Biochemist: The target is a RelE/ParE family toxin from a type II toxin-antitoxin system of a Poribacteria bacterium. Its sequence is: MSTTSSLAAKSGSPNAPLRRPVPEASVSPEAQTQLDAIYDYVADRDPEAARRMSRRFDEVFLLLANTPHLGRDRSRLLPGARSFAVGNYVVFYSPIAGGIEVHRVLYGGRDLERAARE

The starting design, an 88-residue minibinder, is: DNEAFFRAMEVMLRDYMPPDEFNEVMEAVREYPREIFDLFFSAVQAYNRGEDDDDDDDDEADEFREFLRRLIQRLRQLVQRLRRRRQQ

Folding the sequences together gives this model.
């Protein structure tokens, strides 16, 4: 009994299509914890408002990733860092290659100096 | 590009005014995009670049909110003037 399993299969993966560079926001663990706390606080009162706020922060992160120097210069706190107000909150971030890195999200911008030192 | 500009304006303004007021401003942006873009974008960049030396202990969210409120008043006055000129 002989078995022949010689099958010529054309299983070429075409080259992955080249995608346009997409600016990205890299959110730090500290900033994500702060966002989660904000969303939890808002969701306890109005879950739909929390979802809207989450989409709003995502939109702002994309805006800043595309225009990294839009925010206020905060180099005194951390070299190259910037901040940008979103409603009652402030996003503390740095421009990086290909977008931004989000360091903190704080109420009103209070404690930026303290947060930058930690 | 006008679409990226309109999106940026929408993202920046929505949280700072009631929905009816926001919609009115965004209609004006579509009507006079170049005039409003020049005024708004330049003012925001200047505000964020040059005003930090006088008050270092401030609530940044409140300061930006007040700045935007004043800027929006200037935008409305500009639009009112542009609409009157077009009707003449």
């Amino acid at each position: 009994m002989s078995t022949t399993s010689s099958l010529a299969a054309k299983s070429g993966s075409p080259n992955a299509p080249l995608r346009r560079p997409v600016p990205e926001a890299s959110v730090s663990p500290e900033a994500q914890t702060q966002l989660d706390a904000i969303y939890d606080y808002v969701a306890d009162r109005d879950p739909e408002a929390a979802r809207r706020m989450s989409r709003r922060f995502d939109e702002v992160f994309l805006l800043l990733a595309n225009t990294p120097h839009l925010g206020r210069d905060r180099s005194r706190l951390l070299p190259g860092a910037r901040s940008f107000a979103v409603g009652n909150y402030v996003v503390f971030y740095s421009p990086i290659a290909g977008g931004i890195e989000v360091h903190r999200v704080l109420y009103g911008g209070r404690d930026l100096e303290r947060a930058a030192r930690e | 590009d006008n679409e990226a500009f309109f999106r940026a304006m929408e993202v920046m303004l929505r949280d700072y005014m009631p929905p009816d007021e926001f919609n009115e401003v965004m209609e004006a942006v579509r009507e006079y995009p170049r005039e409003i873009f020049d005024l708004f974008f330049s003012a925001v960049q200047a505000y964020n670049r040059g005003e930090d030396d006088d008050d270092d202990d401030d609530d940044e969210a409140d300061e930006f909110r007040e700045f935007l409120r004043r800027l929006i008043q200037r935008l409305r006055q500009l639009v009112q003037r542009l609409r009157r000129r077009r009707q003449q």

What does the site look like?

Structural biologist: It has a hydrophobic patch, including target L63, L70, F84, A85 and V90, with charged R56, E59, R72 and R74 alongside. Every structure and outcome here is a computed prediction, not a laboratory measurement. Each design is made from, and compared with, the best so far, called the template.

Biochemist: Binder A61, in helix 4, rests against target N88. How do you rate A61L?

Structural biologist: Very harmful, by prediction. No reliable binding arrangement emerges, perhaps because leucine reaches too far for the space beside N88.

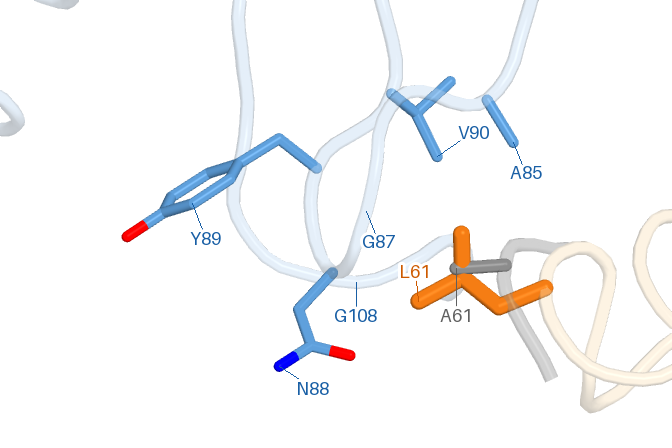
Binder mutation A61L near target N88, Y89 and G108, with the old side chain gray, the new one orange and target residues blue. In every panel, a dashed line is a polar contact in that particular model; the text goes by what most predictions agree on, which may be fewer bonds.

Biochemist: Binder N48, in helix 3, hydrogen-bonds to the backbone of target L70 and touches G71. Would N48Y make a stronger or weaker binder?

Structural biologist: Weaker, as modelled. Tyrosine lies against target L70, G71, R72 and F84 but loses the hydrogen bond. The extra packing apparently cannot replace an amide matched to the loop's backbone.

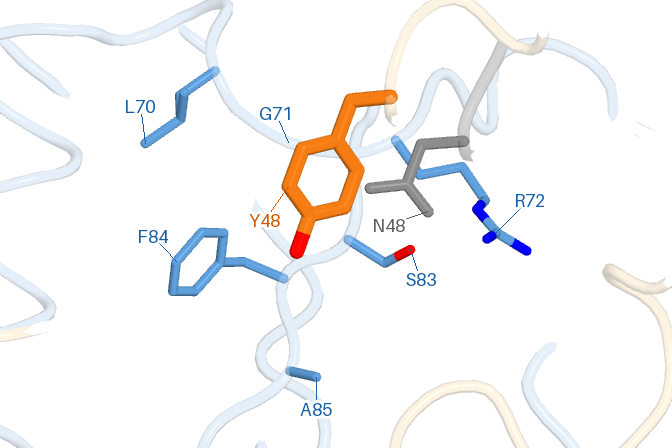
Binder N48Y beside target L70, G71, R72 and F84.

Biochemist: Binder D15, in helix 1, lies against target R56 in a salt bridge. With D15E, would binding get stronger?

Structural biologist: No, it is predicted to weaken. Glutamate keeps both the packing and the bridge, so the contacts don't explain the loss. Its extra flexibility may carry a cost.

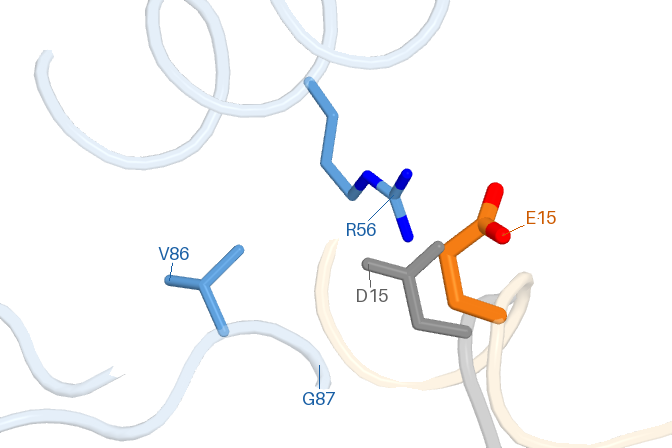
Binder D15E with target R56, V86 and G87.

Biochemist: Binder R7 grazes target E59, binder E63 pairs with target R72, and binder F64 sits on target A85. Does R7S/E63R/F64W help or harm?

Structural biologist: It harms predicted binding badly, leaving no convincing complex. Arginine could repel target R72 and tryptophan could crowd A85, but the mutations' effects can't be separated.

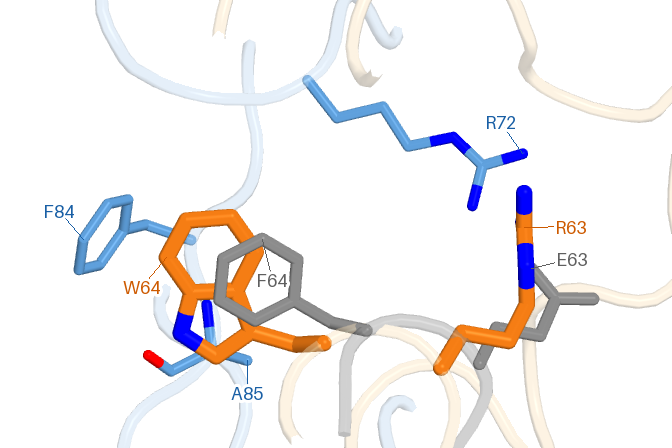
Binder F64W and E63R near target R72, F84 and A85.

Biochemist: Binder M12 touches target F84, while binder A61 touches target N88. Binder R65 hydrogen-bonds to N88 and the target's G87 backbone. Does M12R/A61E/R65E attach better?

Structural biologist: No, it is expected to attach far less well, and its placement is uncertain. Two nonpolar contacts become charged and a hydrogen-bond donor disappears; any of these could be responsible.

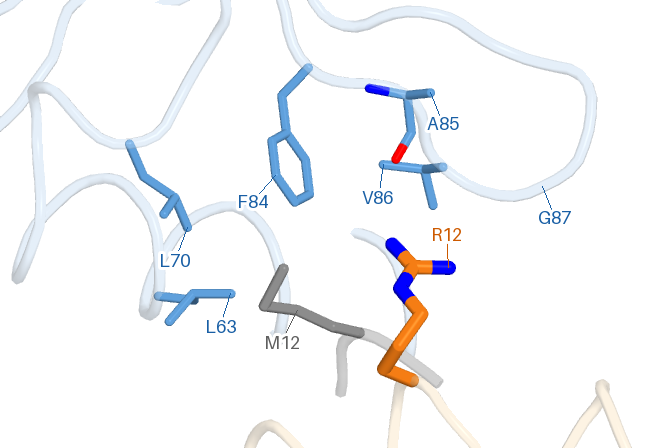
Binder M12R, with the variant laid onto the earlier design's pose, near target L63, L70 and F84.

Biochemist: Binder Y16, in helix 1, only brushes target A85 and G87. Would Y16F bind more weakly than the template, or more strongly?

Structural biologist: More weakly, the prediction says. Phenylalanine has no consistent target contact, although binder N48 gains hydrogen bonds to the backbone of target H69, G71 and R72. The hydroxyl seems useful, for reasons the contacts leave unclear.

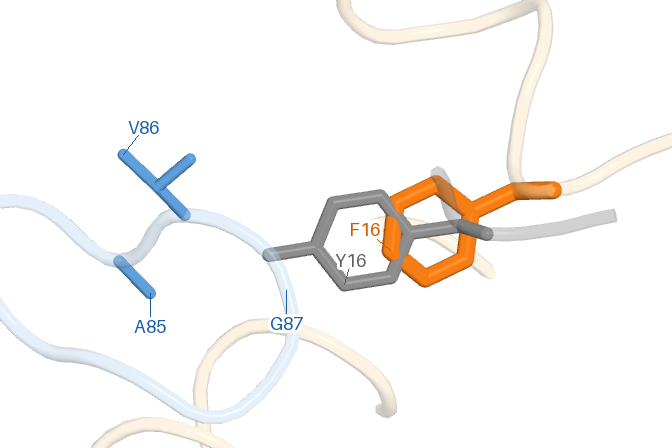
Binder Y16F beside target A85, V86 and G87.

Biochemist: Binder D15 pairs with target R56, the binder's loop residue D59 meets target G108, and binder A61 meets target N88. Rate D15E/D59G/A61V.

Structural biologist: Most likely very harmful, with no dependable pose predicted. D15E is already unfavorable alone, and glycine may loosen the loop. Valine's own effect can't be read from this design.

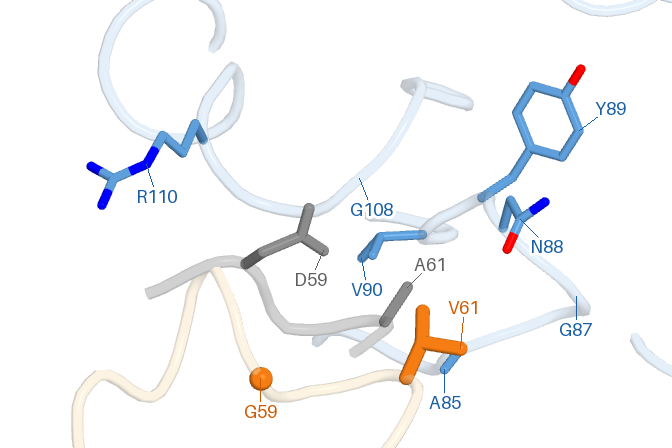
Binder A61V and D59G near target N88, G108 and R110.

Biochemist: Binder F64, in helix 4, rests on target A85. Would you call F64Y stronger or weaker?

Structural biologist: Stronger in the prediction, so it becomes the template. Tyrosine keeps the aromatic ring against A85. No new contact accounts for the benefit of its hydroxyl.

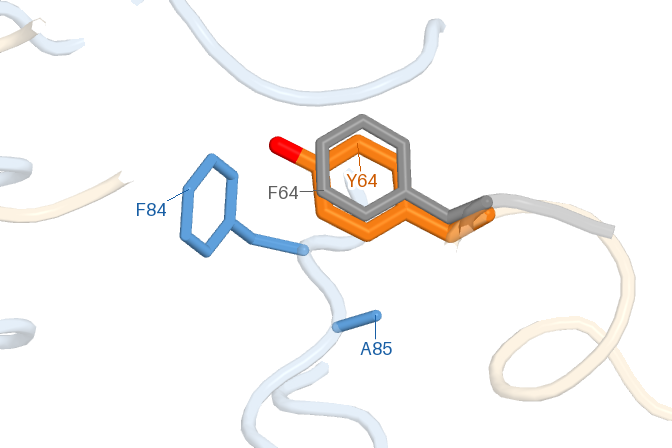
Binder F64Y with target F84 and A85.

Biochemist: In this template, binder R7 in helix 1 lies against target E59 and forms a salt bridge. Would R7Q strengthen binding?

Structural biologist: No, predicted binding stays about the same, and the template stands. Glutamine makes no lasting target contact, and binder A61 loses a contact with target G108. The bridge may contribute little, as is common where water competes for the charges.

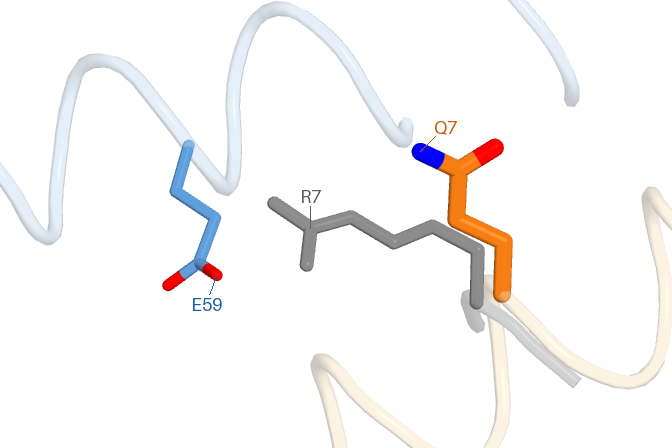
Binder R7Q beside target E59.

Biochemist: Binder E60, in helix 4, forms a salt bridge with target R74, hydrogen-bonds to S83, touches V90 and shares a backbone-to-backbone hydrogen bond with G108. Tell me plainly whether E60Q helps or harms.

Structural biologist: It harms modelled binding severely. Glutamine hydrogen-bonds to R74 and S83 and still touches V90, but the salt bridge and backbone bond go. Binder D59 and A61 also lose contact with target G108. Since the shape hardly changes, the charge probably anchors this stretch.

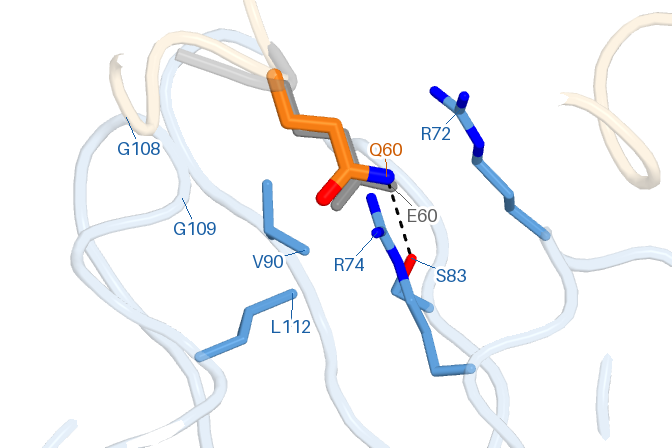
Binder E60Q among target R74, S83, V90 and G108.

Biochemist: Binder D53, in the loop, forms a salt bridge with target R72. After D53N, does the binder attach better?

Structural biologist: No, about as before by prediction, so the template keeps D53. Asparagine still leans on R72, while binder R7 stops packing against target E59. This bridge looks dispensable, possibly because binder E63 also pairs with R72.

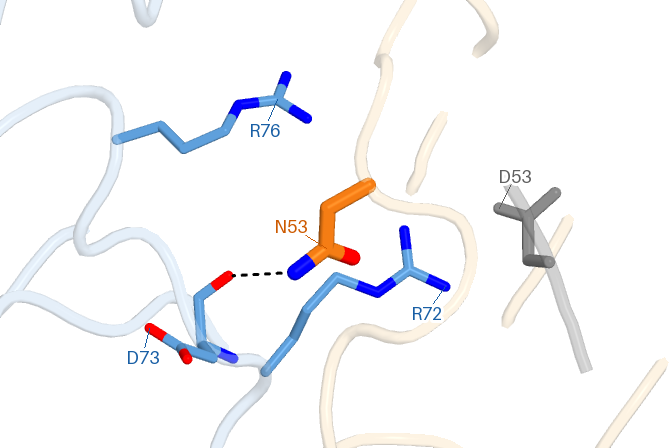
Binder D53N, with the old binder laid onto the new pose, near target R72, D73 and R76.

Biochemist: Binder D53 and E63 both pair with target R72, and binder E60 holds target R74, S83, V90 and G108. Would D53E/E60L/E63N be weaker than the template, or stronger?

Structural biologist: Far weaker, as computed, with no trustworthy placement. Losing the charge at binder position 60 is a plausible cause, given E60Q, though the other mutations may contribute.

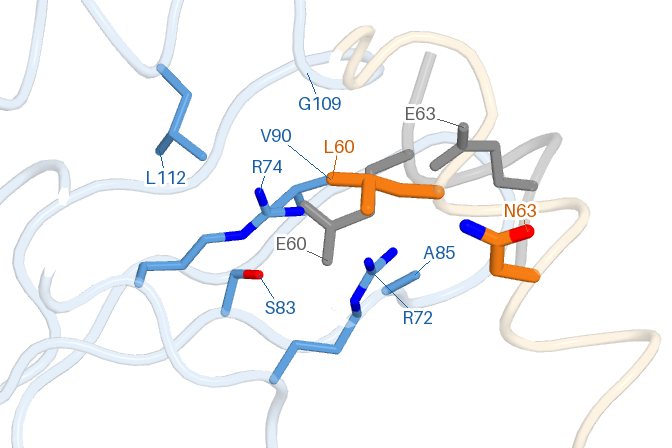
Binder E60L and E63N near target R72, R74, S83 and V90.

Biochemist: With those same bridges to target R72, and binder Y64 on target A85, how do you rate D53K/E63D/Y64F?

Structural biologist: Harmful, according to the prediction. Lysine finds no stable partner, the shorter aspartate scarcely reaches R72, and phenylalanine stays on A85. Losing the bridges and undoing F64Y could both matter.

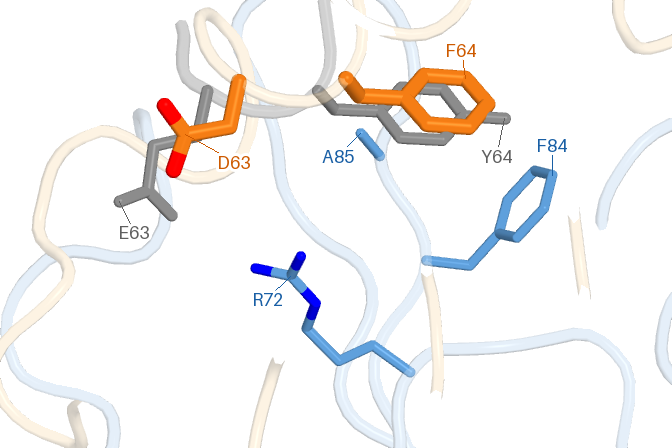
Binder Y64F and E63D beside target R72, F84 and A85.

Biochemist: Binder V11 touches target E59 and L63, and its backbone hydrogen-bonds to R56. Binder M12 lies on target L70 and F84, and binder D59 on target G108. Is V11D/M12E/D59Q stronger or weaker?

Structural biologist: Much weaker is the expectation, and no clear binding mode remains. Burying carboxylates against a hydrophobic patch is costly, which may explain it, though no mutation is isolated here.

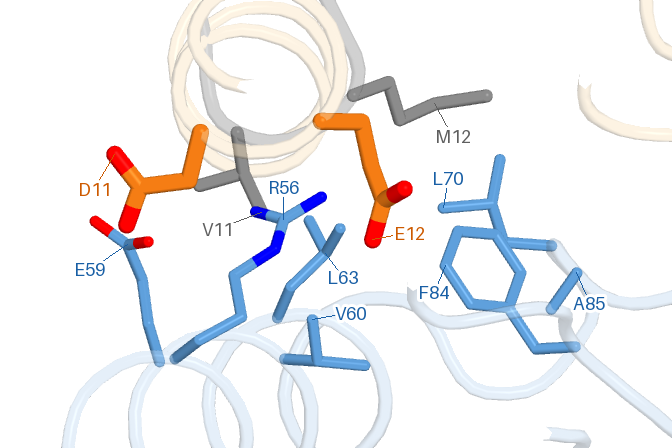
Binder V11D and M12E, with the variant laid onto the earlier design's pose, near target E59, L63, L70 and F84.

Biochemist: Binder Q45, in helix 3, has no regular contact with the target. If the binder carried Q45E, would binding get stronger?

Structural biologist: Yes, it is predicted to, and Q45E joins F64Y in the template. Glutamate makes no regular contact either, so direct interactions don't explain the gain. Longer-range attraction to the target's arginines is one possibility.

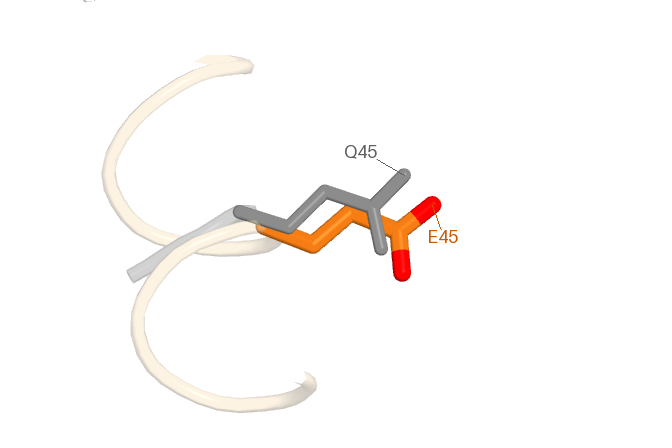
Binder Q45E, with no target residue close enough to be drawn.

Biochemist: Binder N48 now hydrogen-bonds to the backbone of target L70, G71 and R72, nestles against G71 and R72, and bonds backbone to backbone with D73. Does N48H help or harm?

Structural biologist: It greatly harms predicted binding. Histidine keeps the packing and the L70 bond but loses the other bonds. Salt bridges appear from binder D53 to target R76 and binder D57 to target R74, without compensating. As with tyrosine, a ring seems to suit this loop less well than a compact amide.

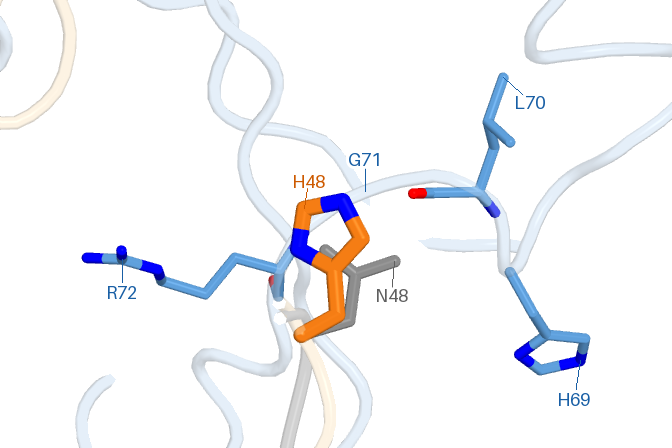
Binder N48H against target H69, L70, G71 and R72.

Biochemist: Binder D15 still lies against target R56 in a salt bridge. Does the binder attach better after D15Q?

Structural biologist: No, it is modelled to attach far less well, without a credible pose. Glutamine is both longer and uncharged. Alongside the milder loss with D15E, this suggests that length and charge both count.

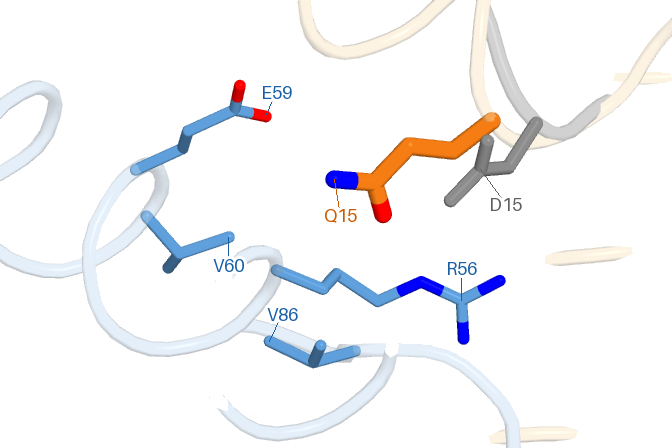
Binder D15Q near target R56, E59 and V60.

Biochemist: Binder Y47, in helix 3, lies against target R72. Would Y47D bind more weakly or more strongly than the template?

Structural biologist: Much more weakly, by prediction, and the binder can't be placed with confidence. An acid might seem a natural partner for arginine, but short aspartate probably cannot replace the broad surface of the ring.

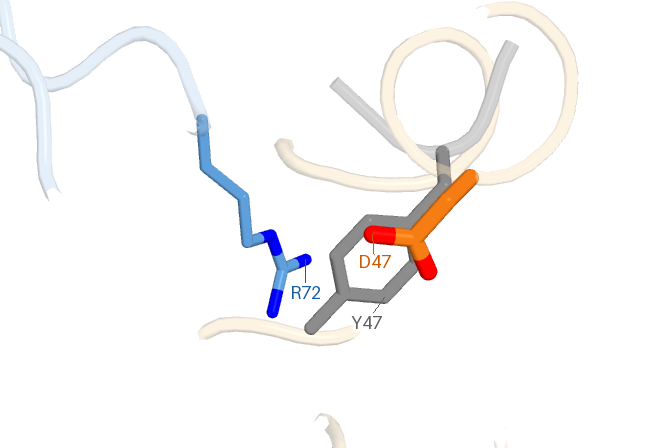
Binder Y47D beside target R72.

Biochemist: Binder A4 in helix 1 and S42 in helix 3 lack consistent target contacts, while binder A61 touches target N88 and G108. Rate A4T/S42R/A61V.

Structural biologist: Beneficial, as predicted, and this design becomes the template. Threonine just brushes target T67, and arginine has no settled contact. Valine keeps target N88 and G108 and adds Y89, perhaps filling space that the longer leucine overfills. Still, no design isolates it, so the credit belongs to the set.

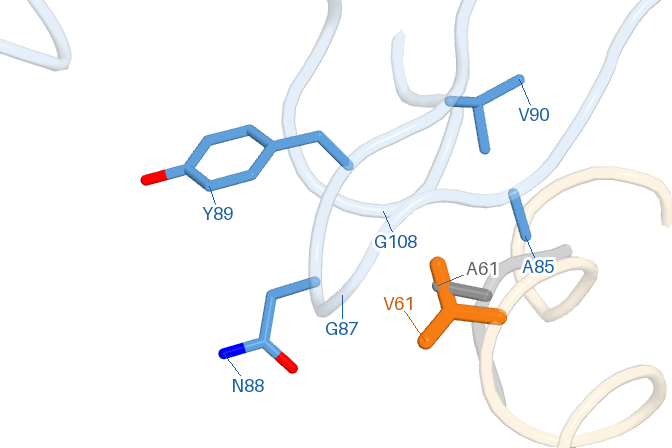
Binder A61V among target N88, Y89 and G108.

Biochemist: Which design is best overall?

Structural biologist: That one, carrying A4T/S42R/Q45E/A61V/F64Y. It is predicted to bind far better than the start, with a confidently modelled interface. Its sequence is: DNETFFRAMEVMLRDYMPPDEFNEVMEAVREYPREIFDLFFRAVEAYNRGEDDDDDDDDEVDEYREFLRRLIQRLRQLVQRLRRRRQQ

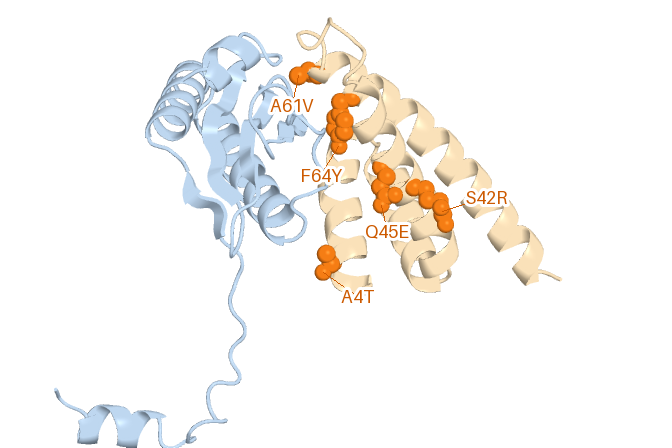
The whole final complex, with the target pale blue, the binder pale orange and side chains that differ from the start as orange spheres.

Biochemist: So what does this target want from a binder?

Structural biologist: The predictions favor well-placed acids facing its arginines: binder E60 at target R74 and S83, and a short aspartate at binder position 15 for target R56. Target R72 takes the ring of binder Y47 and a salt bridge from binder E63, while the small amide of binder N48 bonds to the neighboring target backbone.

They also favor tyrosine at binder position 64 over target A85, and a small nonpolar residue at 61, valine in the best design. Binder V11 and M12 cover target L63, L70 and F84, and binder R65 hydrogen-bonds to target N88, though the case for keeping V11, M12, E63 and R65 rests on combined mutations. Binder E45 is favored without a direct contact, whereas the salt bridges from binder R7 and D53 each appear expendable.

On the binder, the predictions argue against neutralizing 15 or 60, lengthening 15, putting rings at 48, leucine at 61 or aspartate at 47, removing the hydroxyl of Y16, and probably placing charges against the target's hydrophobic patch.